# Nanobody changes against ribosomal protein eS24

The target was small ribosomal subunit protein eS24 from Candidatus Bathyarchaeota.

Target sequence: MKITVISTKDNPLLGRREIDFEIQHPSTPRRVDVRKEMAAQMGVDVEKVYIVKLETKTGSHRTLGRAHIYDTVERALLVEREHIVERNKLPEEEEG

Starting nanobody and first reference, numbered sequentially along the chain: EVQLVESGGGLVQAGGSLRLSCVASGIIAPSNPLAWYRQPPGNERDWVATINGDRTYYADSVKGRFTVSRDNAKNTLYLQMNSLEPEDTATYYCWDVDRNIWGQGTLVTVSS

Co-folded model of the target and the binder:
């Protein structure tokens, strides 16, 4: 998948960076895969990255999204809403 | 204040290689992520590669062809580009992820 960063905004009050992005993808991206790709692009631990919005246009290979990247995992768990944290849980499986 | 300056761009035939450099005017800690992005003519900036300490990350379109590295003693980020294709034509930028600072860019043109 190809994530294009549209804008970034630092939010020092909440200890996070807020990123608007676009994805070009042959199939609808899974949230966990977007989380991992965003972490790779930003060079940060995946536990600090939270995908808060993913909207795929019907009949297109494009998805618009927003992510919050926290300074620390502790800050993320304190600040981010519980349902967003839950949706961003990493799978504990290996694909063979 | 850190400034980033890219160099090494130019015209190259398809299948060729180039090495880009990005020199920082100040000290950048090894744990500070540095990235390469590219902007094809008339398009948005696309992620290419990121390095943080010993870890490297690549876009699917460049895996196996491009290698990102850094020389911390020289405050320099490198991008080795092999097996270049016309679709790699773009202005290449380095990015200090934590400071949100971009270089001026260096143009790479790949002819068929």
């Amino acid at each position: 998948m190809k994530i294009t960063v549209i804008s970034t905004k630092d939010n020092p009050l909440l200890g996070r960076r807020e990123i608007d992005f676009e994805i070009q993808h042959p199939s609808t991206p899974r949230r966990v895969d977007v989380r991992k790709e965003m972490a790779a692009q930003m060079g940060v631990d995946v536990e600090k990255v939270y995908i808060v919005k993913l909207e795929t246009k019907t009949g297109s290979h494009r998805t618009l999204g927003r992510a919050h990247i926290y300074d620390t995992v502790e800050r993320a768990l304190l600040v981010e809403r519980e349902h967003i944290v839950e949706r961003n849980k990493l799978p504990e499986e290996e694909e063979g | 204040e850190v400034q980033l300056v890219e160099s090494g761009g130019g015209l190259v035939q398809a299948g060729g290689s180039l090495r880009l450099s990005c020199v920082a005017s100040g000290i950048i800690a090894p744990s500070n992520p540095l990235a390469w992005y590219r902007q094809p003519p008339g398009n948005e900036r696309d992620w290419v590669a990121t390095i943080n300490g010993d870890r490297t990350y690549y876009a699917d379109s460049v895996k196996g062809r491009f290698t990102v590295s850094r020389d911390n003693a020289k405050n320099t980020l490198y991008l080795q580009m092999n097996s270049l294709e016309p679709e790699d034509t773009a202005t290449y930028y380095c990015w200090d992820v934590d400071r949100n600072i971009w270089g001026q860019g260096t143009l790479v043109t790949v002819s068929s």

All structures and binding effects here were computed rather than measured.

## W to L at position 95, V to Y at position 97

Our model suggested that these CDR3 changes together hindered recognition of the target. Binder W95 and V97 had both packed against target M42, at the end of a helix. The mutant had no reliable pose, and the two effects could not yet be separated.

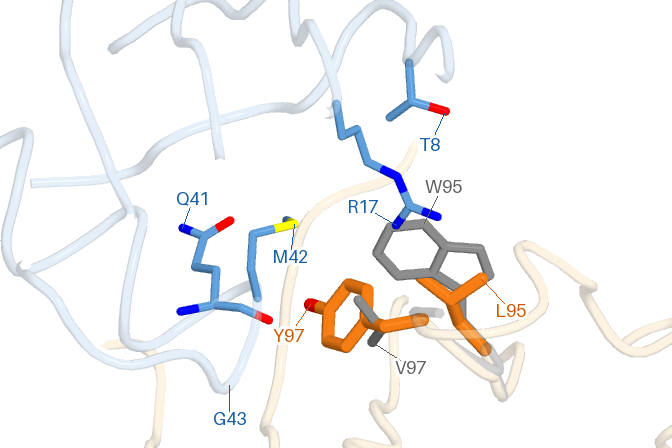
W to L at 95 and V to Y at 97 near R17 and M42, overlaid on the reference pose (old side chains gray, new orange, target blue). Dashes in these pictures mark polar contacts in a single prediction; the discussion ignores those that don't recur across predictions.

## T to S at position 50

Upon this CDR2 change, the complex was predicted to form less readily. Binder T50 had packed against target Q41 and hydrogen-bonded to its backbone. Serine keeps the hydroxyl, so the missing methyl group may have mattered, though the mutant's placement was uncertain.

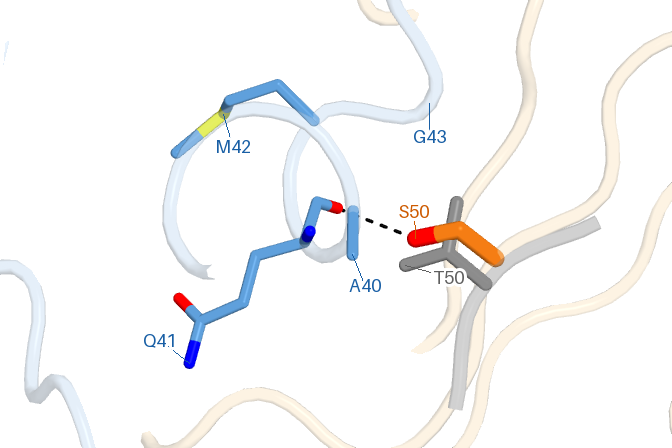
T to S at 50 beside target Q41.

## T to I at position 50, Y to H at position 57

In this model, these CDR2 changes left the binder worse at binding. Isoleucine lacks the hydroxyl that binder T50 offered target Q41, and histidine is smaller than the ring that had rested on target A40. No dependable pose emerged, and either could have been responsible.

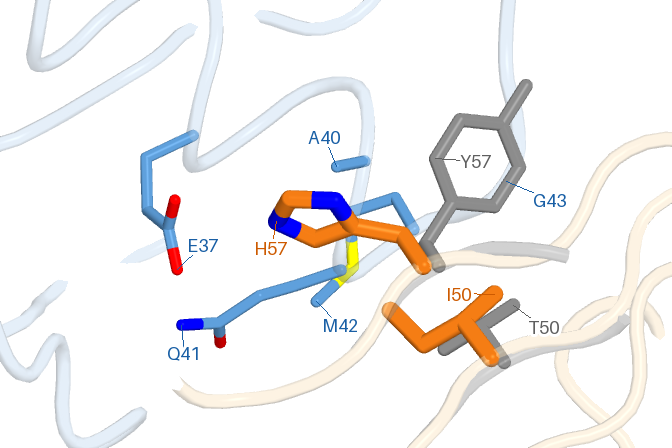
T to I at 50 and Y to H at 57, overlaid near target A40 and Q41.

## Y to P at position 57, V to S at position 97

This pair weakened predicted binding and left the pose unresolved. It removed the binder's ring from target A40 and put a small polar group where valine had met target M42, so both changes plausibly cost hydrophobic contact.

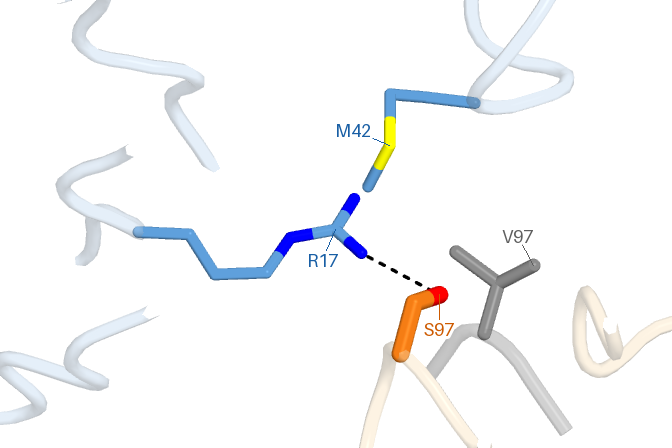
V to S at 97 near target R17 and M42.

## D to Y at position 98

With this change, recognition was expected to deteriorate. Binder D98, in CDR3, had hydrogen-bonded to target R17 through its backbone, which tyrosine could also do. That contact did not explain the loss, and the mutant could not be placed reliably.

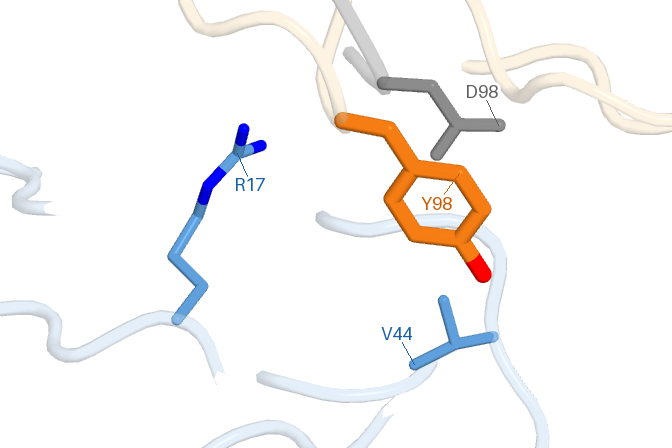
D to Y at 98 near target R17 and V44.

## V to Y at position 97

Our model suggested that this change alone greatly enhanced recognition. Binder Y97 kept valine's backbone hydrogen bond to target R17 and its contact with M42, and added packing against R17 and V44. The larger ring apparently bridged the target's strand and helix end. This mutant became the reference, and it pointed to L95 as the liability in the first mutant.

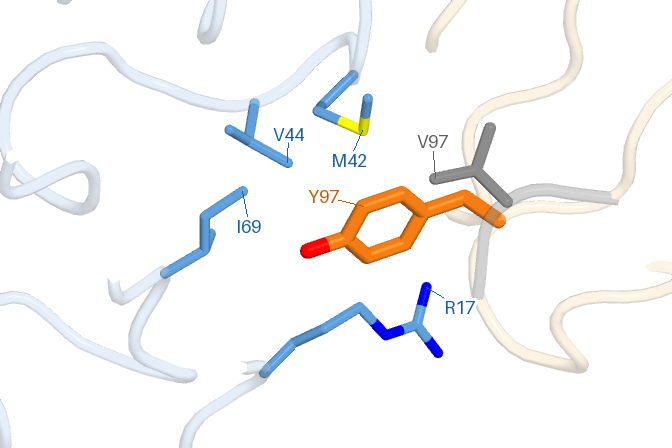
V to Y at 97 among target R17, M42 and V44.

## G to D at position 53, D to Y at position 98

Upon these changes, the modelled complex formed more readily, and both were carried into the reference. Binder position 53, in CDR2, had no consistent target contact before or after. Y98 kept the backbone bond to target R17, while binder N100 lost its hydrogen bond to target T8. These contacts did not explain the gain. Since Y98 had fared worse alone, its effect may have depended on Y97 or D53.

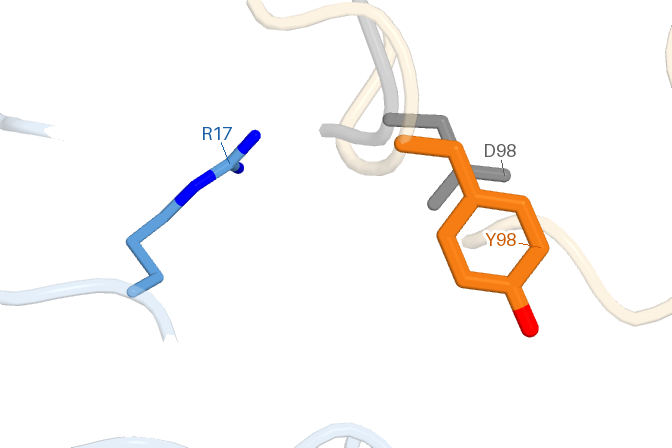
D to Y at 98 beside target R17.

## T to F at position 50, W to Y at position 95

In this model, the pair left the binder much worse at binding, with no credible pose. Phenylalanine put a bulky ring where binder T50 had hydrogen-bonded to target Q41, and tyrosine offered target M42 less surface than tryptophan. Either could have hurt.

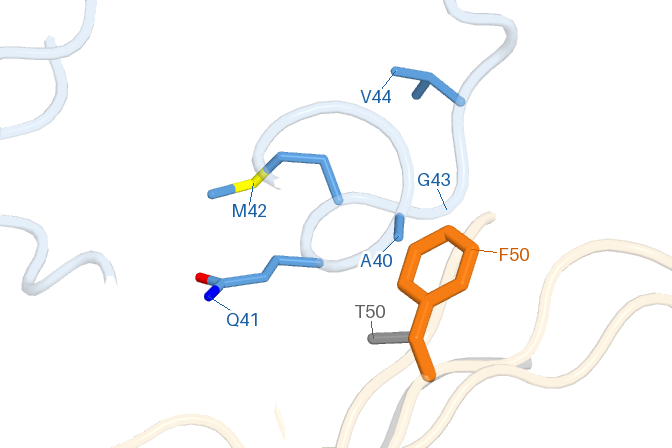
T to F at 50, overlaid near target A40 and Q41.

## Y to F at position 97

This change sharply weakened predicted binding. Binder F97 still engaged target R17 and M42, but touched I69 instead of V44. Binder N100 regained its bond to target T8, while binder P33 lost contact with target M42 and framework E44 lost its hydrogen bond to target T4. The tyrosine hydroxyl may have helped seat the ring, although no hydrogen bond was seen for it.

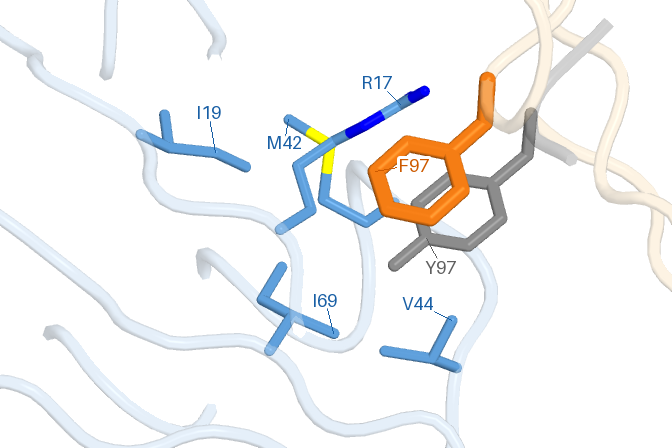
Y to F at 97 among target R17, M42, V44 and I69.

## P to T at position 33, Y to T at position 57

With these changes, recognition was expected to deteriorate greatly. In CDR1, binder P33 had packed against target M42 and G43; T33 hydrogen-bonded to both backbones but packed only on G43. Binder T57 traded packing on target A40 and G43 for a bond to the A40 backbone. Binder N100 gained a bond to target D10, while framework contacts with target K2 and T4 were reduced. The new hydrogen bonds apparently could not make up for these losses.

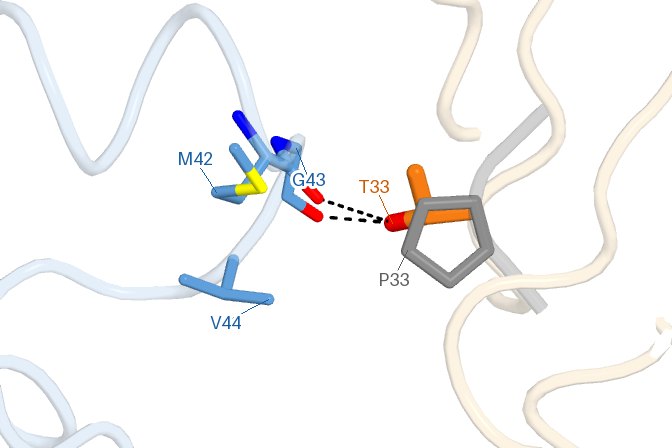
P to T at 33 beside target M42 and G43.

## Y to E at position 97

Our model suggested that this change severely hindered recognition. Binder E97 formed a salt bridge with target R17 and still touched M42, but no longer reached V44. Binder Y98 swapped its backbone bond to R17 for packing, and binder P33 and E44 stopped packing on target G43 and T4, respectively. Charge pairing seemed a poor substitute for the ring on this partly hydrophobic patch.

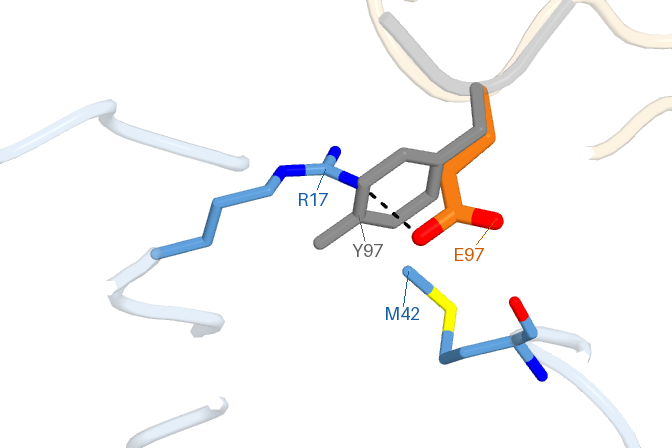
Y to E at 97 near target R17 and M42, with the reference overlaid on the mutant's pose.

## P to F at position 33, N to E at position 100

Upon these changes, the complex was predicted to form far less readily, and its pose was uncertain. Phenylalanine may have crowded target M42 and G43, where the binder's compact proline had rested. In CDR3, N100 had lain against target T8, and glutamate there might have been repelled by nearby target D10.

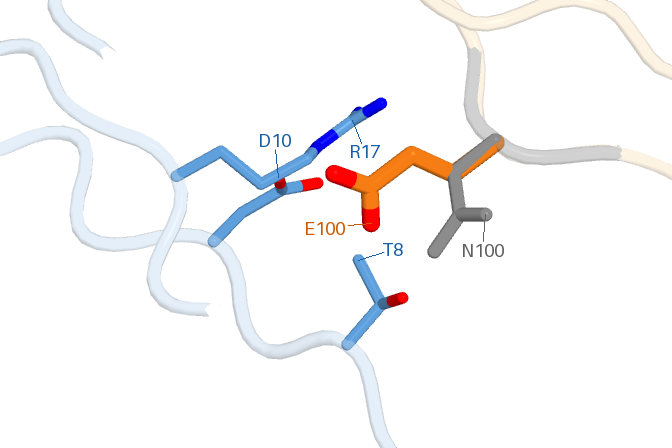
N to E at 100, overlaid near target T8, D10 and R17.

## Y to V at position 97

In this model, restoring valine left the binder much worse at binding, without a trustworthy pose. The shorter side chain presumably could not span target R17, M42 and V44. Binder D53 and Y98 were thus not enough without Y97.

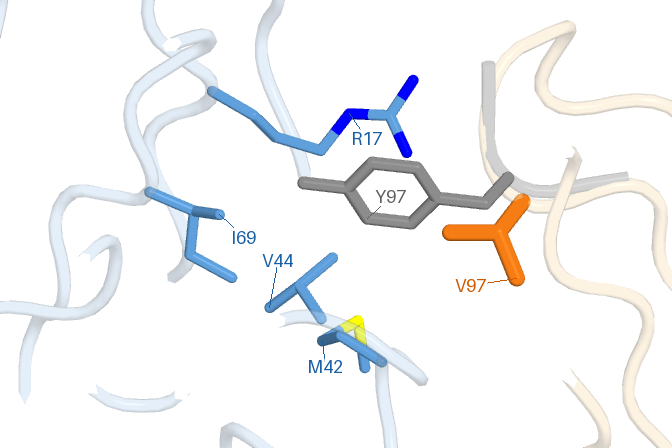
Y to V at 97 near target R17, M42 and V44.

## T to M at position 50, Y to W at position 97

This pair greatly weakened predicted binding and gave no settled pose. Methionine removed the binder's hydroxyl beside target Q41, and tryptophan may have fitted poorly among target R17, M42 and V44. Neither change was tested alone.

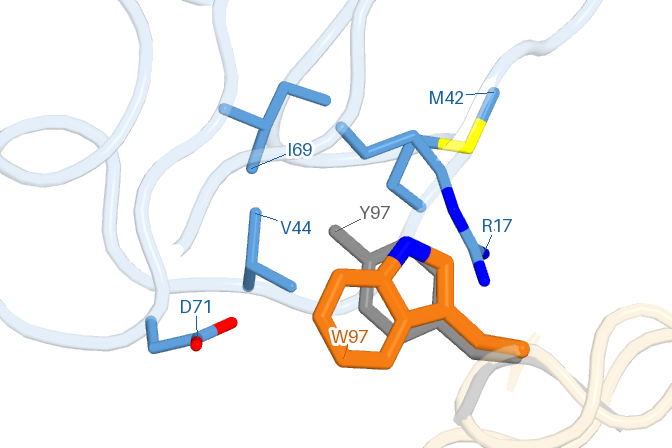
Y to W at 97, overlaid near target R17, M42 and V44.

## N to R at position 100

With this change, recognition was expected to deteriorate sharply. Binder N100 had rested against target T8, on a strand. The long, charged arginine may not have fitted there, but no reliable pose was available to confirm this.

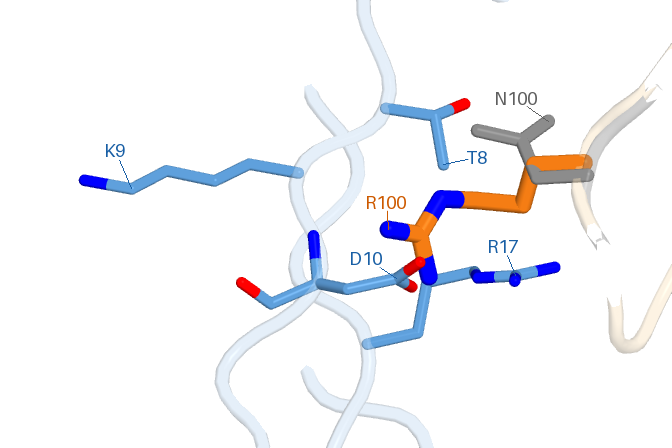
N to R at 100, overlaid near target T8, D10 and R17.

## W to E at position 95

Our model suggested that this change strongly hindered recognition, leaving the pose undefined. Binder W95 had covered target M42, and a smaller, charged side chain was probably a poor partner for that hydrophobic residue.

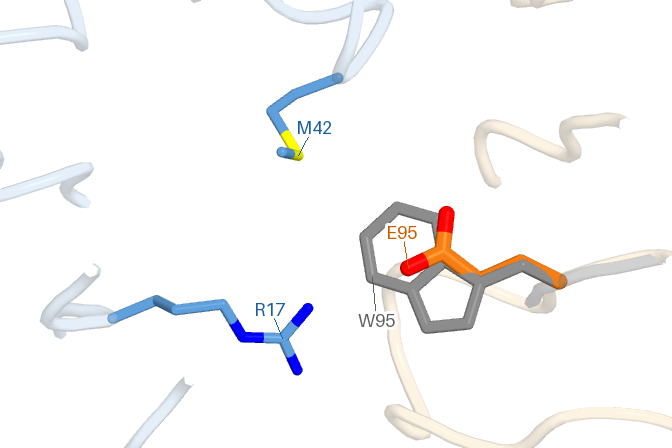
W to E at 95, overlaid near target R17 and M42.

## R to N at position 55

Upon this CDR2 change, the modelled complex formed far less readily and had no clear pose. Binder R55 had made a salt bridge with D45 in a target loop. Neutral asparagine cannot do so, which likely explained the loss.

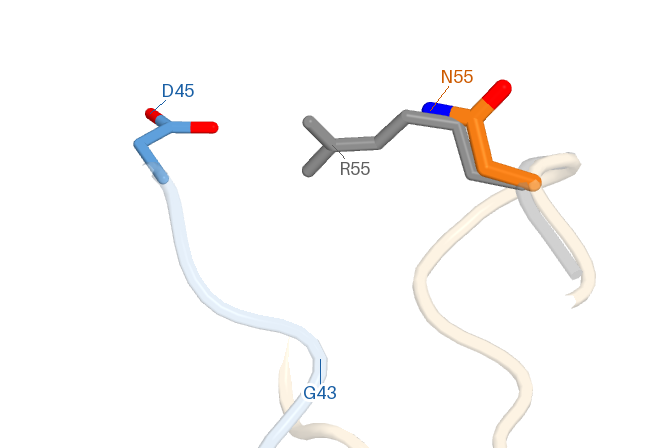
R to N at 55, overlaid near target G43 and D45.

## N to Y at position 100

In this model, tyrosine left the binder much worse at binding. The mutant could not be placed with confidence. Like glutamate and arginine, tyrosine is larger than the binder's asparagine, suggesting limited room beside target T8.

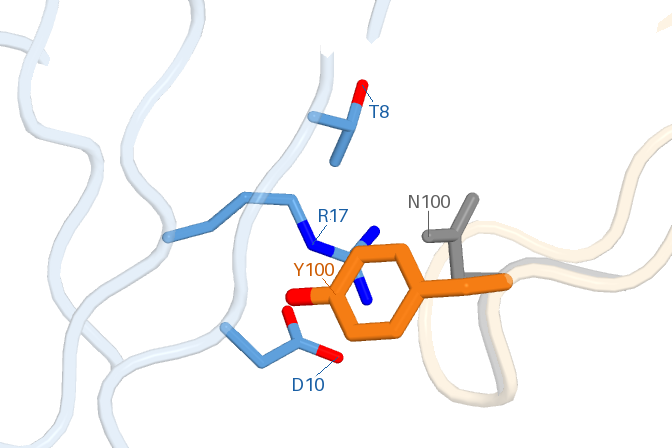
N to Y at 100, overlaid near target T8, D10 and R17.

## Y to M at position 57, Y to F at position 97

These changes sharply weakened predicted binding and yielded no convincing pose. The binder lost its ring against target A40 and G43, along with the hydroxyl at position 97. F97 had already fared much worse alone, so the effect of M57 remained unknown.

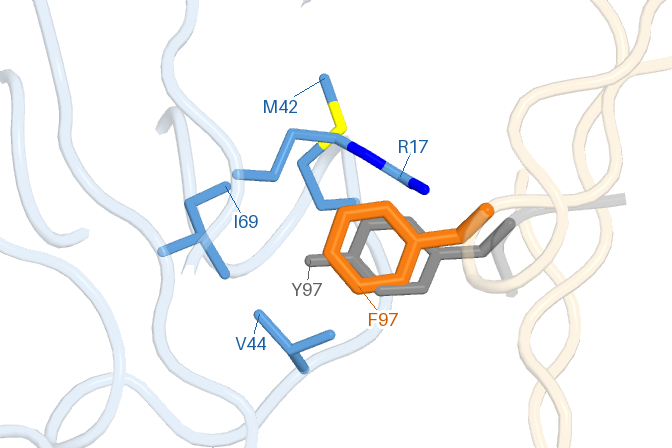
Y to F at 97 near target R17, M42, V44 and I69.

## What the predictions favored

The best design carried G to D at position 53, V to Y at position 97 and D to Y at position 98. Its predicted binding was far better than the start's, with moderate confidence in the interface.

Final sequence: EVQLVESGGGLVQAGGSLRLSCVASGIIAPSNPLAWYRQPPGNERDWVATINDDRTYYADSVKGRFTVSRDNAKNTLYLQMNSLEPEDTATYYCWDYYRNIWGQGTLVTVSS

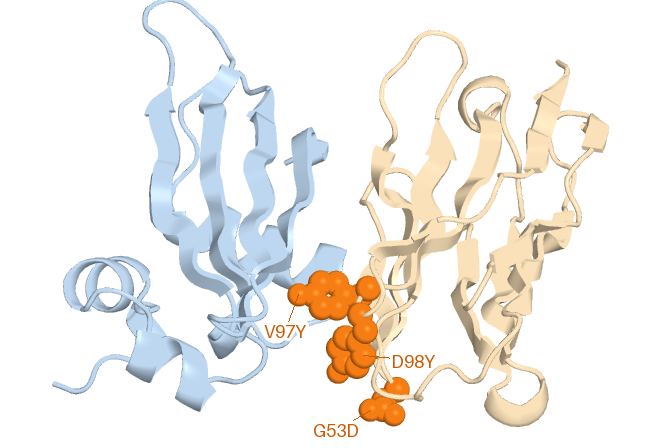
The final complex, with the target pale blue, the binder pale orange and the changed side chains as orange spheres.

The predictions favored covering the target's helix end and adjoining loop, A40 to D45, while holding R17 through backbone hydrogen bonds. The clearest preference was tyrosine at binder position 97, spanning target R17, M42 and V44. Valine, phenylalanine and glutamate all fell well short. D53 and Y98 helped as a pair in that background.

Elsewhere, the model preferred the binder's large W95 against target M42, small hydroxyl-bearing T50 against Q41, positive R55 opposite D45 and compact N100 beside T8. Binder P33 and Y57 seemed worth keeping, though they were changed only in pairs. Binder W47 on target A40 and Q41, N52 on G43, E44 on T4 and the D46 salt bridge with K2 also contributed contacts but went untested.

The predictions argued against enlarging position 100, removing the charge at 55, placing acidic side chains against target M42, or trading snug packing for extra polar contacts.